# Antibody substitutions against the Dnd1 RRM domain

The starting design is an antibody Fv that sits across strands and neighbouring loops of the RRM domain of mouse Dead end protein homolog 1 (Dnd1).

Target: CELTVDGLPLSLNRRALLLALQPFGPCLQETLLLPSPGSAPSQIALLKFSTHRAAAMAKKALVEGQSRLCGEQVAVEWLKP

Starting design: VH: QVQLVQSGAEVKKPGSSVKVSCKASGGSISKLVISWVRQAPGQGLEWMGWIYPKEGTPNYAQKFQGRVIITADESSNTAYMELNSLKSEDTAVYYCAKGATEKTGGKTEHFDTAFGIWGQGTMVTVSS VL: DIVLTQTPLSLPVSLGDQASISCRSSQSLLSEYQNLFRHWYLQKPGQSPKLLIYKASERFSGVPDRFSGSGSGTDFTLKISRVEAEDLGVYFCSQVFSTESLTFGAGTKLELK

In silico complex, binder last:
């Protein structure tokens, strides 16, 4: 039930992230923002959903919509154990 | 190689504000993530927040939210940390620091949470 | 409250001794992220801190190979195989728990007996 969203602007705060994810809000339980090493400063969001179905729908919507969280193209993946 | 040079020591009265500068050389500050860390005399290190000037909006540690303002001026290649409503407990050396980078296979990776380059520190003394 | 508990707070040694310093976090991250955010610094008297180890086990540029680090679970450790005089000072661990939460340990003073 967990996704990672990588490529987010480093300056993005948790409130702004939650606003951008508002369509998925009823099923979104936890968010954690971590700095992400890479070729440019960025951060990764760890998202926990109430069900696998909610997470799968969110992933599909973000990938298919070419989601632009705060104007950035992001990479969305299942959190690997 | 990037170097960080800070403004000089300051003596302040309680209730006032201080603004410490951190001038970068050897690279554009717009491409650096600059953190501020303080150390009270004889004490440990305390992270205050950071700024990535390319994006503009800083992030602050919860303890300092509402009292600290971190900014950057690209034209002078300088970051600033302003701490308001000073108390004697704010007496400390204030450091700016930049995250480490590694060049592997011709690519540069940023490790913004590992502070590889530090300014020389700025002593701020708050006393009546 | 997120705390890094650093032990010992004081570590008296003779030159040539092996030294070991550990940090324990009050919270854990997922295992693939924990070590990414664990770092070690040395601060000598009158100087700024200097990065020694980042990502729990990677030596920063110019750091001698007598320094090594490891991390497992909530714990991470710095080891010095043979203490030299230039190694004396205060060691700090750090860990990030979120973009807005970076914590240092209280420090370990490595000093001569």

H: and L: mark heavy- and light-chain residues, numbered sequentially along each chain, and unprefixed residues belong to the target. All structures and binding effects here are computed predictions, not measurements.

CDR-H2 meets the P9–S11 loop, CDR-H3 follows the stretch from P35 to P41, and the light chain covers L33–P35, L46 and L79. Each variant is built on, and compared with, the running best.

## L:Y33W + L:F97L

What do these swaps of size do? The variant underperforms in silico. L:Y33 packs against L34 and L46, whereas tryptophan leaves L34 for I44 and L79, keeping L46. Position L:97 only grazes the target with either residue. The contacts do not explain the decline.

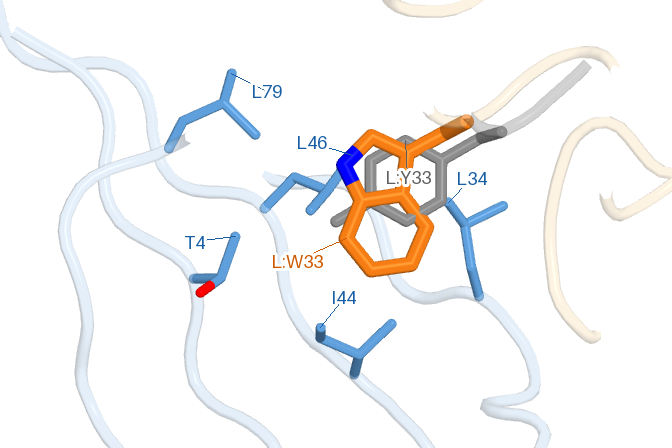
L:Y33W near L34, I44, L46 and L79, with the old side chain gray, the new one orange and target residues blue. Throughout, dashed lines are the polar contacts of just the one model drawn; a bond that most other predictions lack is treated as absent in the text.

## H:E55L + L:S98V

How do hydrophobic replacements for these polar residues fare? Predicted binding is far weaker, and the variant cannot be placed reliably. H:E55 had hydrogen-bonded to S11 and the L10–S11 backbone, which a leucine side chain cannot do. L:S98 had only brushed the target, making the glutamate the likelier loss.

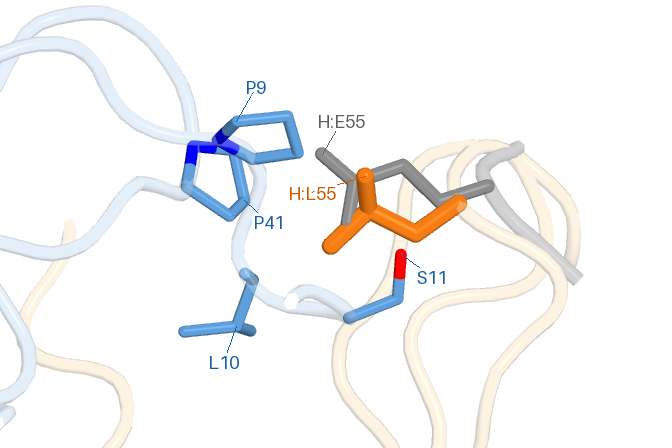
H:E55L beside P9, L10 and S11, with the variant laid onto the earlier design's pose.

## H:Y52V + L:T99Q

What follows from shrinking one side chain and lengthening another? The variant underperforms badly in silico, with no trustworthy binding position. H:Y52 had rested against L10 and P41, which valine may be too short to span. L:T99 had hydrogen-bonded to Q43 and the L33 backbone, so either substitution could be responsible.

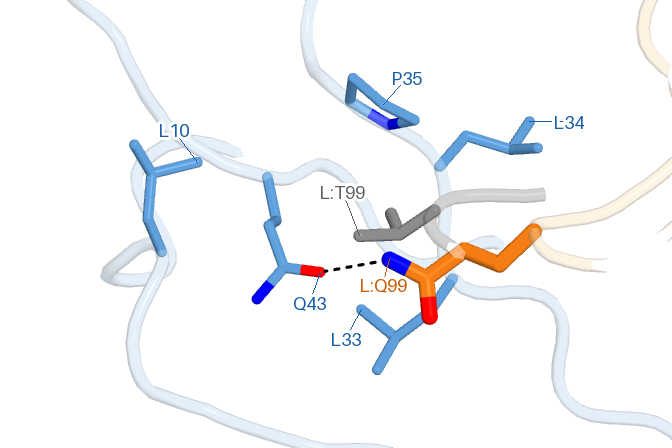
L:T99Q with L33, L34, P35 and Q43.

## H:Y52R + H:T113S + L:L36V

What about an arginine and two smaller side chains? This variant is predicted to bind much more weakly, and its placement is again uncertain. Arginine brings charge to where H:Y52 met nonpolar L10 and P41. The other substitutions trim residues that had touched P35 and P37, so all three may contribute.

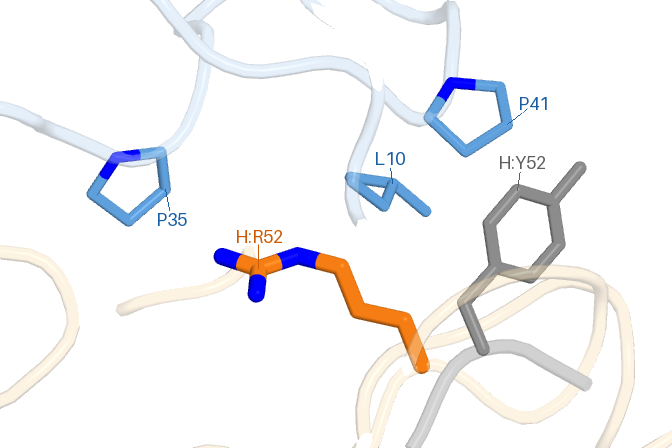
H:Y52R with L10, P35 and P41.

## H:F111Y + L:F37L

How does changing both phenylalanines play out? Predicted binding weakens. Tyrosine at H:111 keeps the contact with P37, but leucine at L:37 holds only L34 and loses P35. Aromatic rings stack well against proline, so the missing ring is a plausible cause.

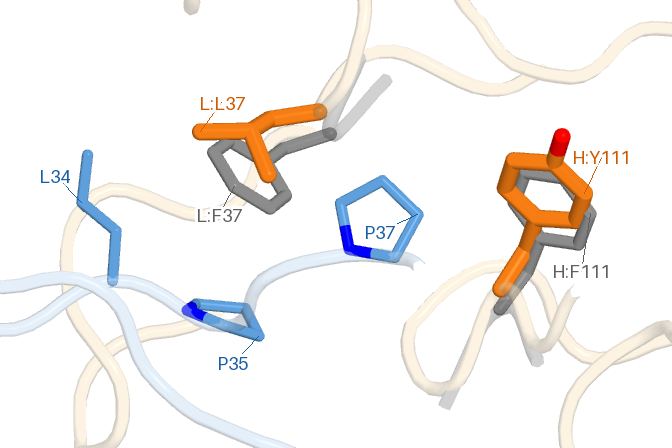
L:F37L and H:F111Y with L34, P35 and P37.

## H:E55L + L:F37Y

What happens when H:E55L has a different companion? The variant underperforms by a wide margin in silico. L:Y37 adds a hydrogen bond to the P35 backbone, but H:L55 merely touches L10, without glutamate's bonds to the loop. H:V33 also loses L10, H:F111 loses P37, and light-chain contacts shift. H:E55L is the shared suspect in two large declines.

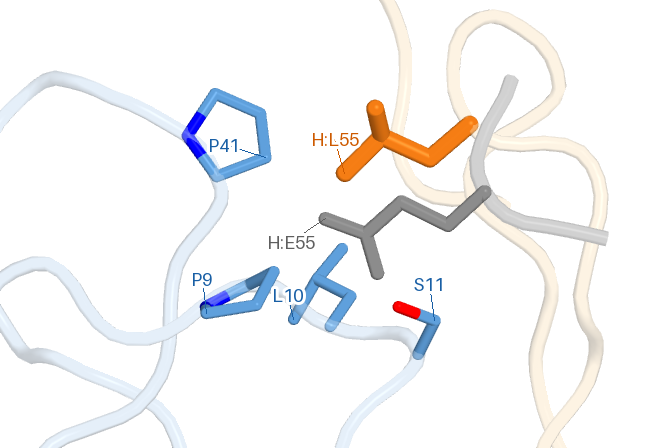
H:E55L with P9, L10 and S11.

## L:L30M + L:S98Q

Do longer side chains matter here? Predicted binding is essentially unchanged. Methionine adds L46 to leucine's contact with L79, and glutamine reaches R14 with a hydrogen bond, while H:H110 loses its packing against S39. New contacts need not bring a net gain, and the starting design remains the running best.

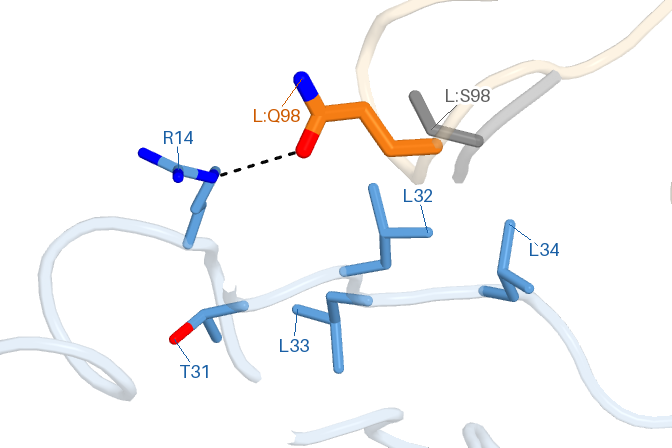
L:S98Q with R14, L32, L33 and L34.

## H:F111Y + H:D112I + L:F37Y

What do two tyrosines and an isoleucine bring? The variant is predicted to bind more tightly and becomes the running best. H:D112 had touched P41, whereas isoleucine settles against L10 and P35, nonpolar neighbours that should suit it better than a carboxylate. L:Y37 keeps L34 and P35 and hydrogen-bonds to the P35 backbone. H:Y111 has no consistent contact in this model. The three share the credit.

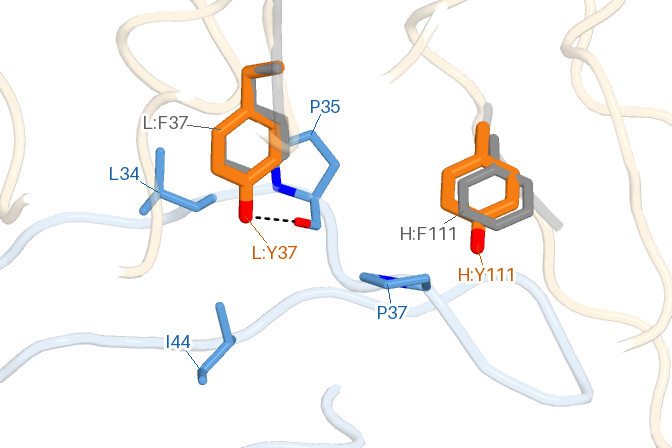
L:F37Y and H:F111Y with L34, P35, P37 and I44.

## H:T113L + L:E32S

How does a leucine in CDR-H3 combine with a serine in CDR-L1? The pair outperforms the running best in silico and is carried forward. Like threonine, H:L113 lies against P35, but its larger nonpolar side chain may cover the proline better. L:E32 grazed L79, serine grazes K80 and P81, and L:Y33 loses L34. Neither substitution's share is isolated.

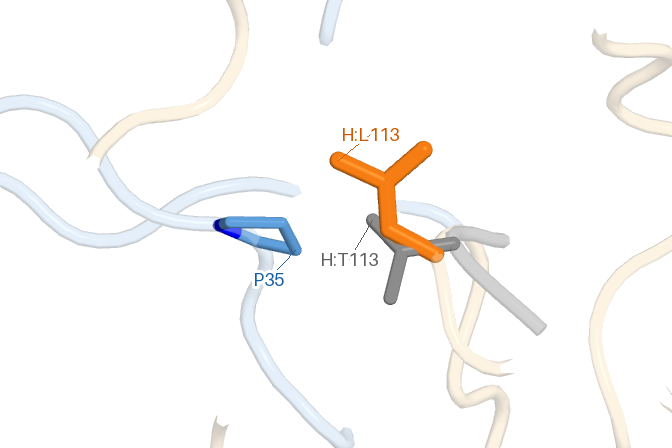
H:T113L beside P35.

## H:E55I + H:Y111L

Can aliphatic side chains stand in at these positions? The variant is predicted to bind far more weakly. H:I55 touches L10 and S11 but makes none of glutamate's hydrogen bonds. H:Y111 contacts P37 in the running best, and leucine loses that too. The result fits a need for hydrogen bonding at H:55.

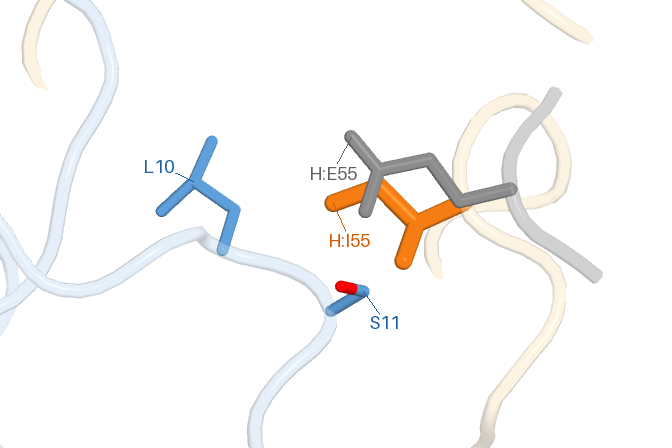
H:E55I with L10 and S11, the old binder laid onto the new pose.

## L:L29S + L:Y33F

What comes of moving a hydroxyl within CDR-L1? The variant performs about level in silico and is not kept. Serine gives up leucine's faint contact with L32 and L34. Phenylalanine retains L46 and L79 while trading I44 for T4, suggesting that the L:Y33 hydroxyl contributes little.

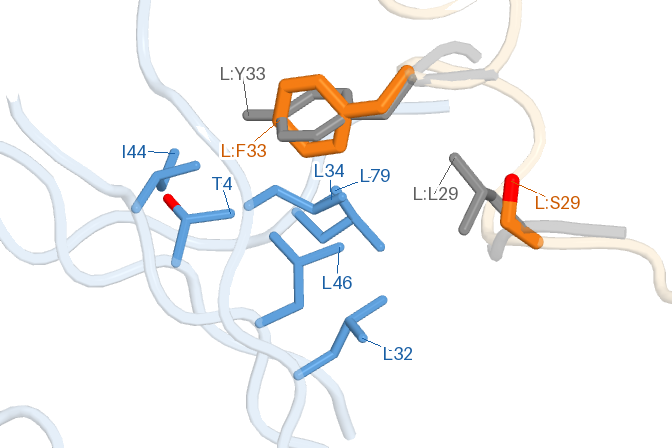
L:Y33F and L:L29S with T4, L32, L34, I44, L46 and L79.

## H:Y111F + L:Y37F

What if both tyrosines revert to phenylalanine? Predicted binding drops. L:F37 still packs against L34 and P35 but cannot hydrogen-bond to the P35 backbone. H:F111 loses P37, and L:T99 loses a bond to the L33 backbone, despite some new light-chain packing. At least one of the two hydroxyls appears useful.

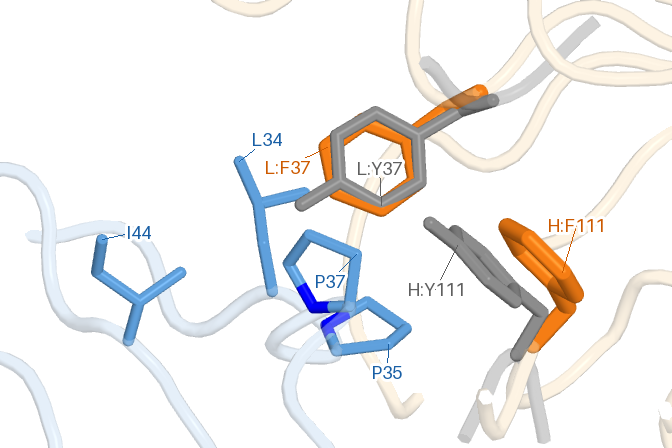
L:Y37F and H:Y111F with L34, P35, P37 and I44.

## H:E102V + L:T99V

How do two valines fare? Predicted binding stays about the same, and the running best stands. Position H:102 has no consistent target contact either way. L:V99 keeps the backbone-to-backbone bond with L33 and replaces threonine's side-chain hydrogen bonds with packing against L33–P35 and Q43. The similar shape may compensate.

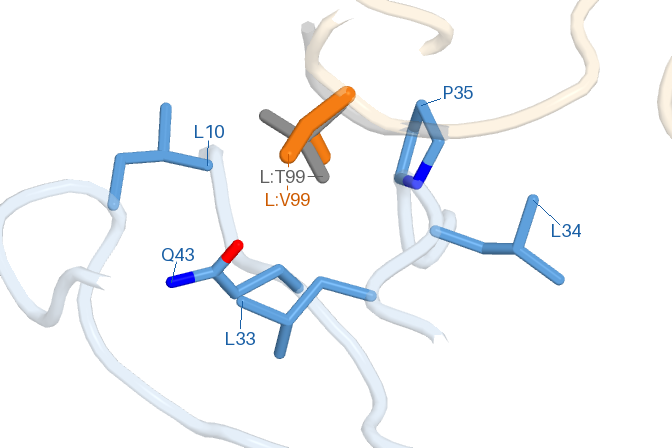
L:T99V with L33, L34, P35 and Q43.

## H:W50Y + L:F97W

Does the choice of aromatic ring matter? In silico, the variant is on a par with the running best and is set aside. H:Y50 preserves tryptophan's packing against L10 and adds a hydrogen bond to its backbone. L:W97, like phenylalanine, only skims L32 and L34. Both sites seem to tolerate these swaps.

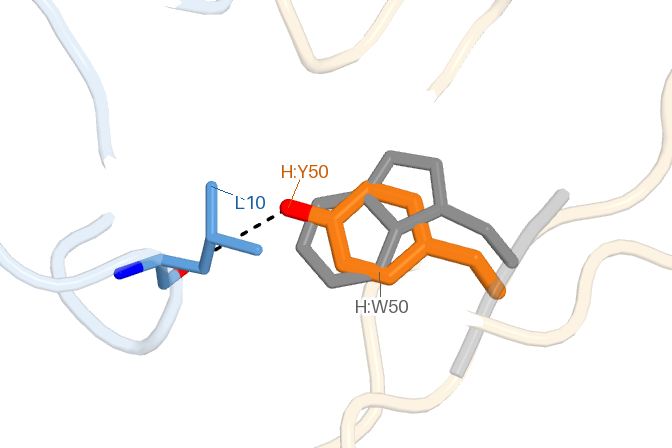
H:W50Y beside L10.

## H:E109M + L:L30R + L:S32M

What do long, flexible side chains add? Predicted binding hardly moves, so none is retained. All three positions had made only glancing contact. Now H:M109 packs against P37 and G38, L:R30 forms a salt bridge with E2, and both L:R30 and L:M32 reach L79. The cost of ordering flexible side chains may offset these gains.

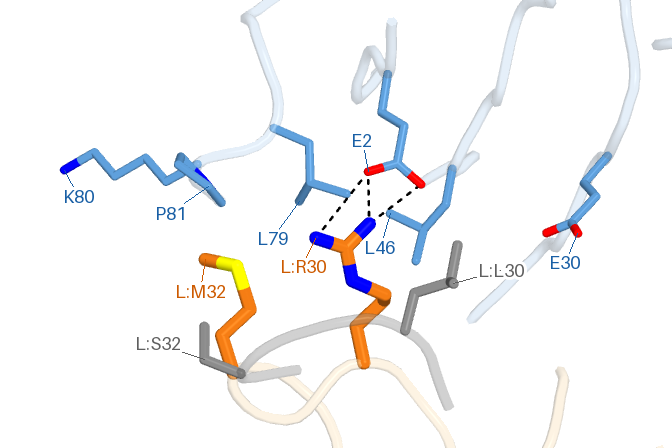
L:L30R and L:S32M with E2, L46, L79, K80 and P81.

## L:L30P + L:Y33I

How does CDR-L1 respond to proline and isoleucine? The variant is predicted to bind more tightly and becomes the running best. L:L30 had only brushed L46, whereas proline packs against L46 and L79 and may stiffen the loop. L:I33 keeps L46 but gives up tyrosine's contacts with I44 and L79. L:T99 gains packing against L34, P35 and Q43 while losing a bond to the L33 backbone. The pair may simply fit this nonpolar patch better.

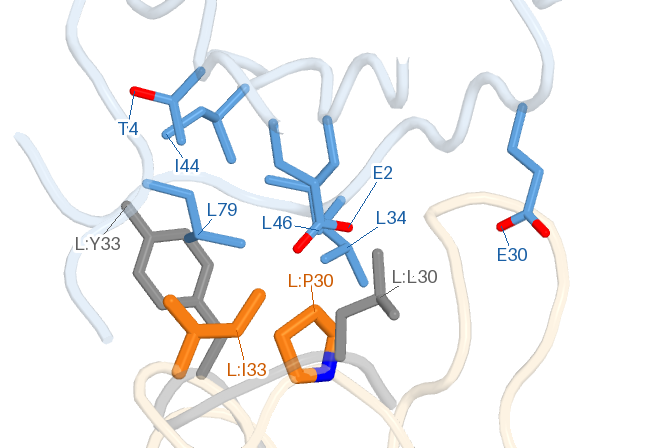
L:Y33I and L:L30P with L34, I44, L46 and L79.

## The overall best design

The best design carries H:F111Y + H:D112I + H:T113L + L:L30P + L:E32S + L:Y33I + L:F37Y. It far outperforms the start in silico, with a confidently modelled interface.

Final design: VH: QVQLVQSGAEVKKPGSSVKVSCKASGGSISKLVISWVRQAPGQGLEWMGWIYPKEGTPNYAQKFQGRVIITADESSNTAYMELNSLKSEDTAVYYCAKGATEKTGGKTEHYILAFGIWGQGTMVTVSS VL: DIVLTQTPLSLPVSLGDQASISCRSSQSLPSSIQNLYRHWYLQKPGQSPKLLIYKASERFSGVPDRFSGSGSGTDFTLKISRVEAEDLGVYFCSQVFSTESLTFGAGTKLELK

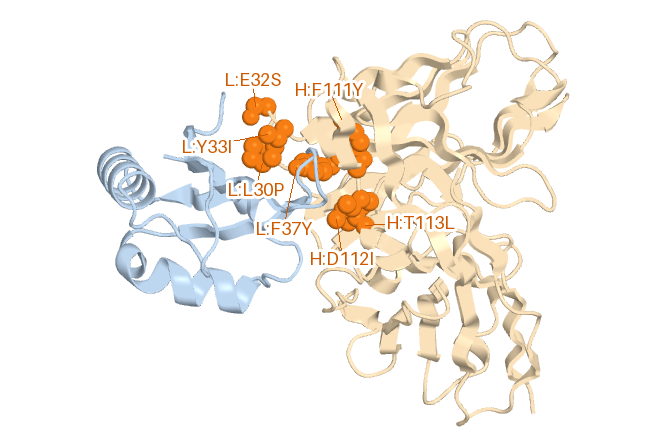
The final complex, with the target pale blue, the binder pale orange and side chains that differ from the start as orange spheres.

## What this target wants from a binder

The predictions favor nonpolar cover over L10, P35 and P41, supplied by aromatics at H:50 and H:52, isoleucine at H:112 and leucine at H:113. They also favor hydrogen bonds to the target's backbone: glutamate at H:55 for L10 and S11, tyrosine at L:37 for P35, and the L:99 main chain for L33, with threonine or valine there. H:H110, never varied, bonds to G38 and S39. Tyrosine at H:111 suits P37, while compact proline and isoleucine at L:30 and L:33 suit the L46–L79 patch.

The predictions argue against aliphatic residues at H:55 and against losing the ring at H:52 or L:37. Long side chains added at the rim bring contacts without a predicted gain. Because substitutions always came in groups, each of these preferences remains an inference.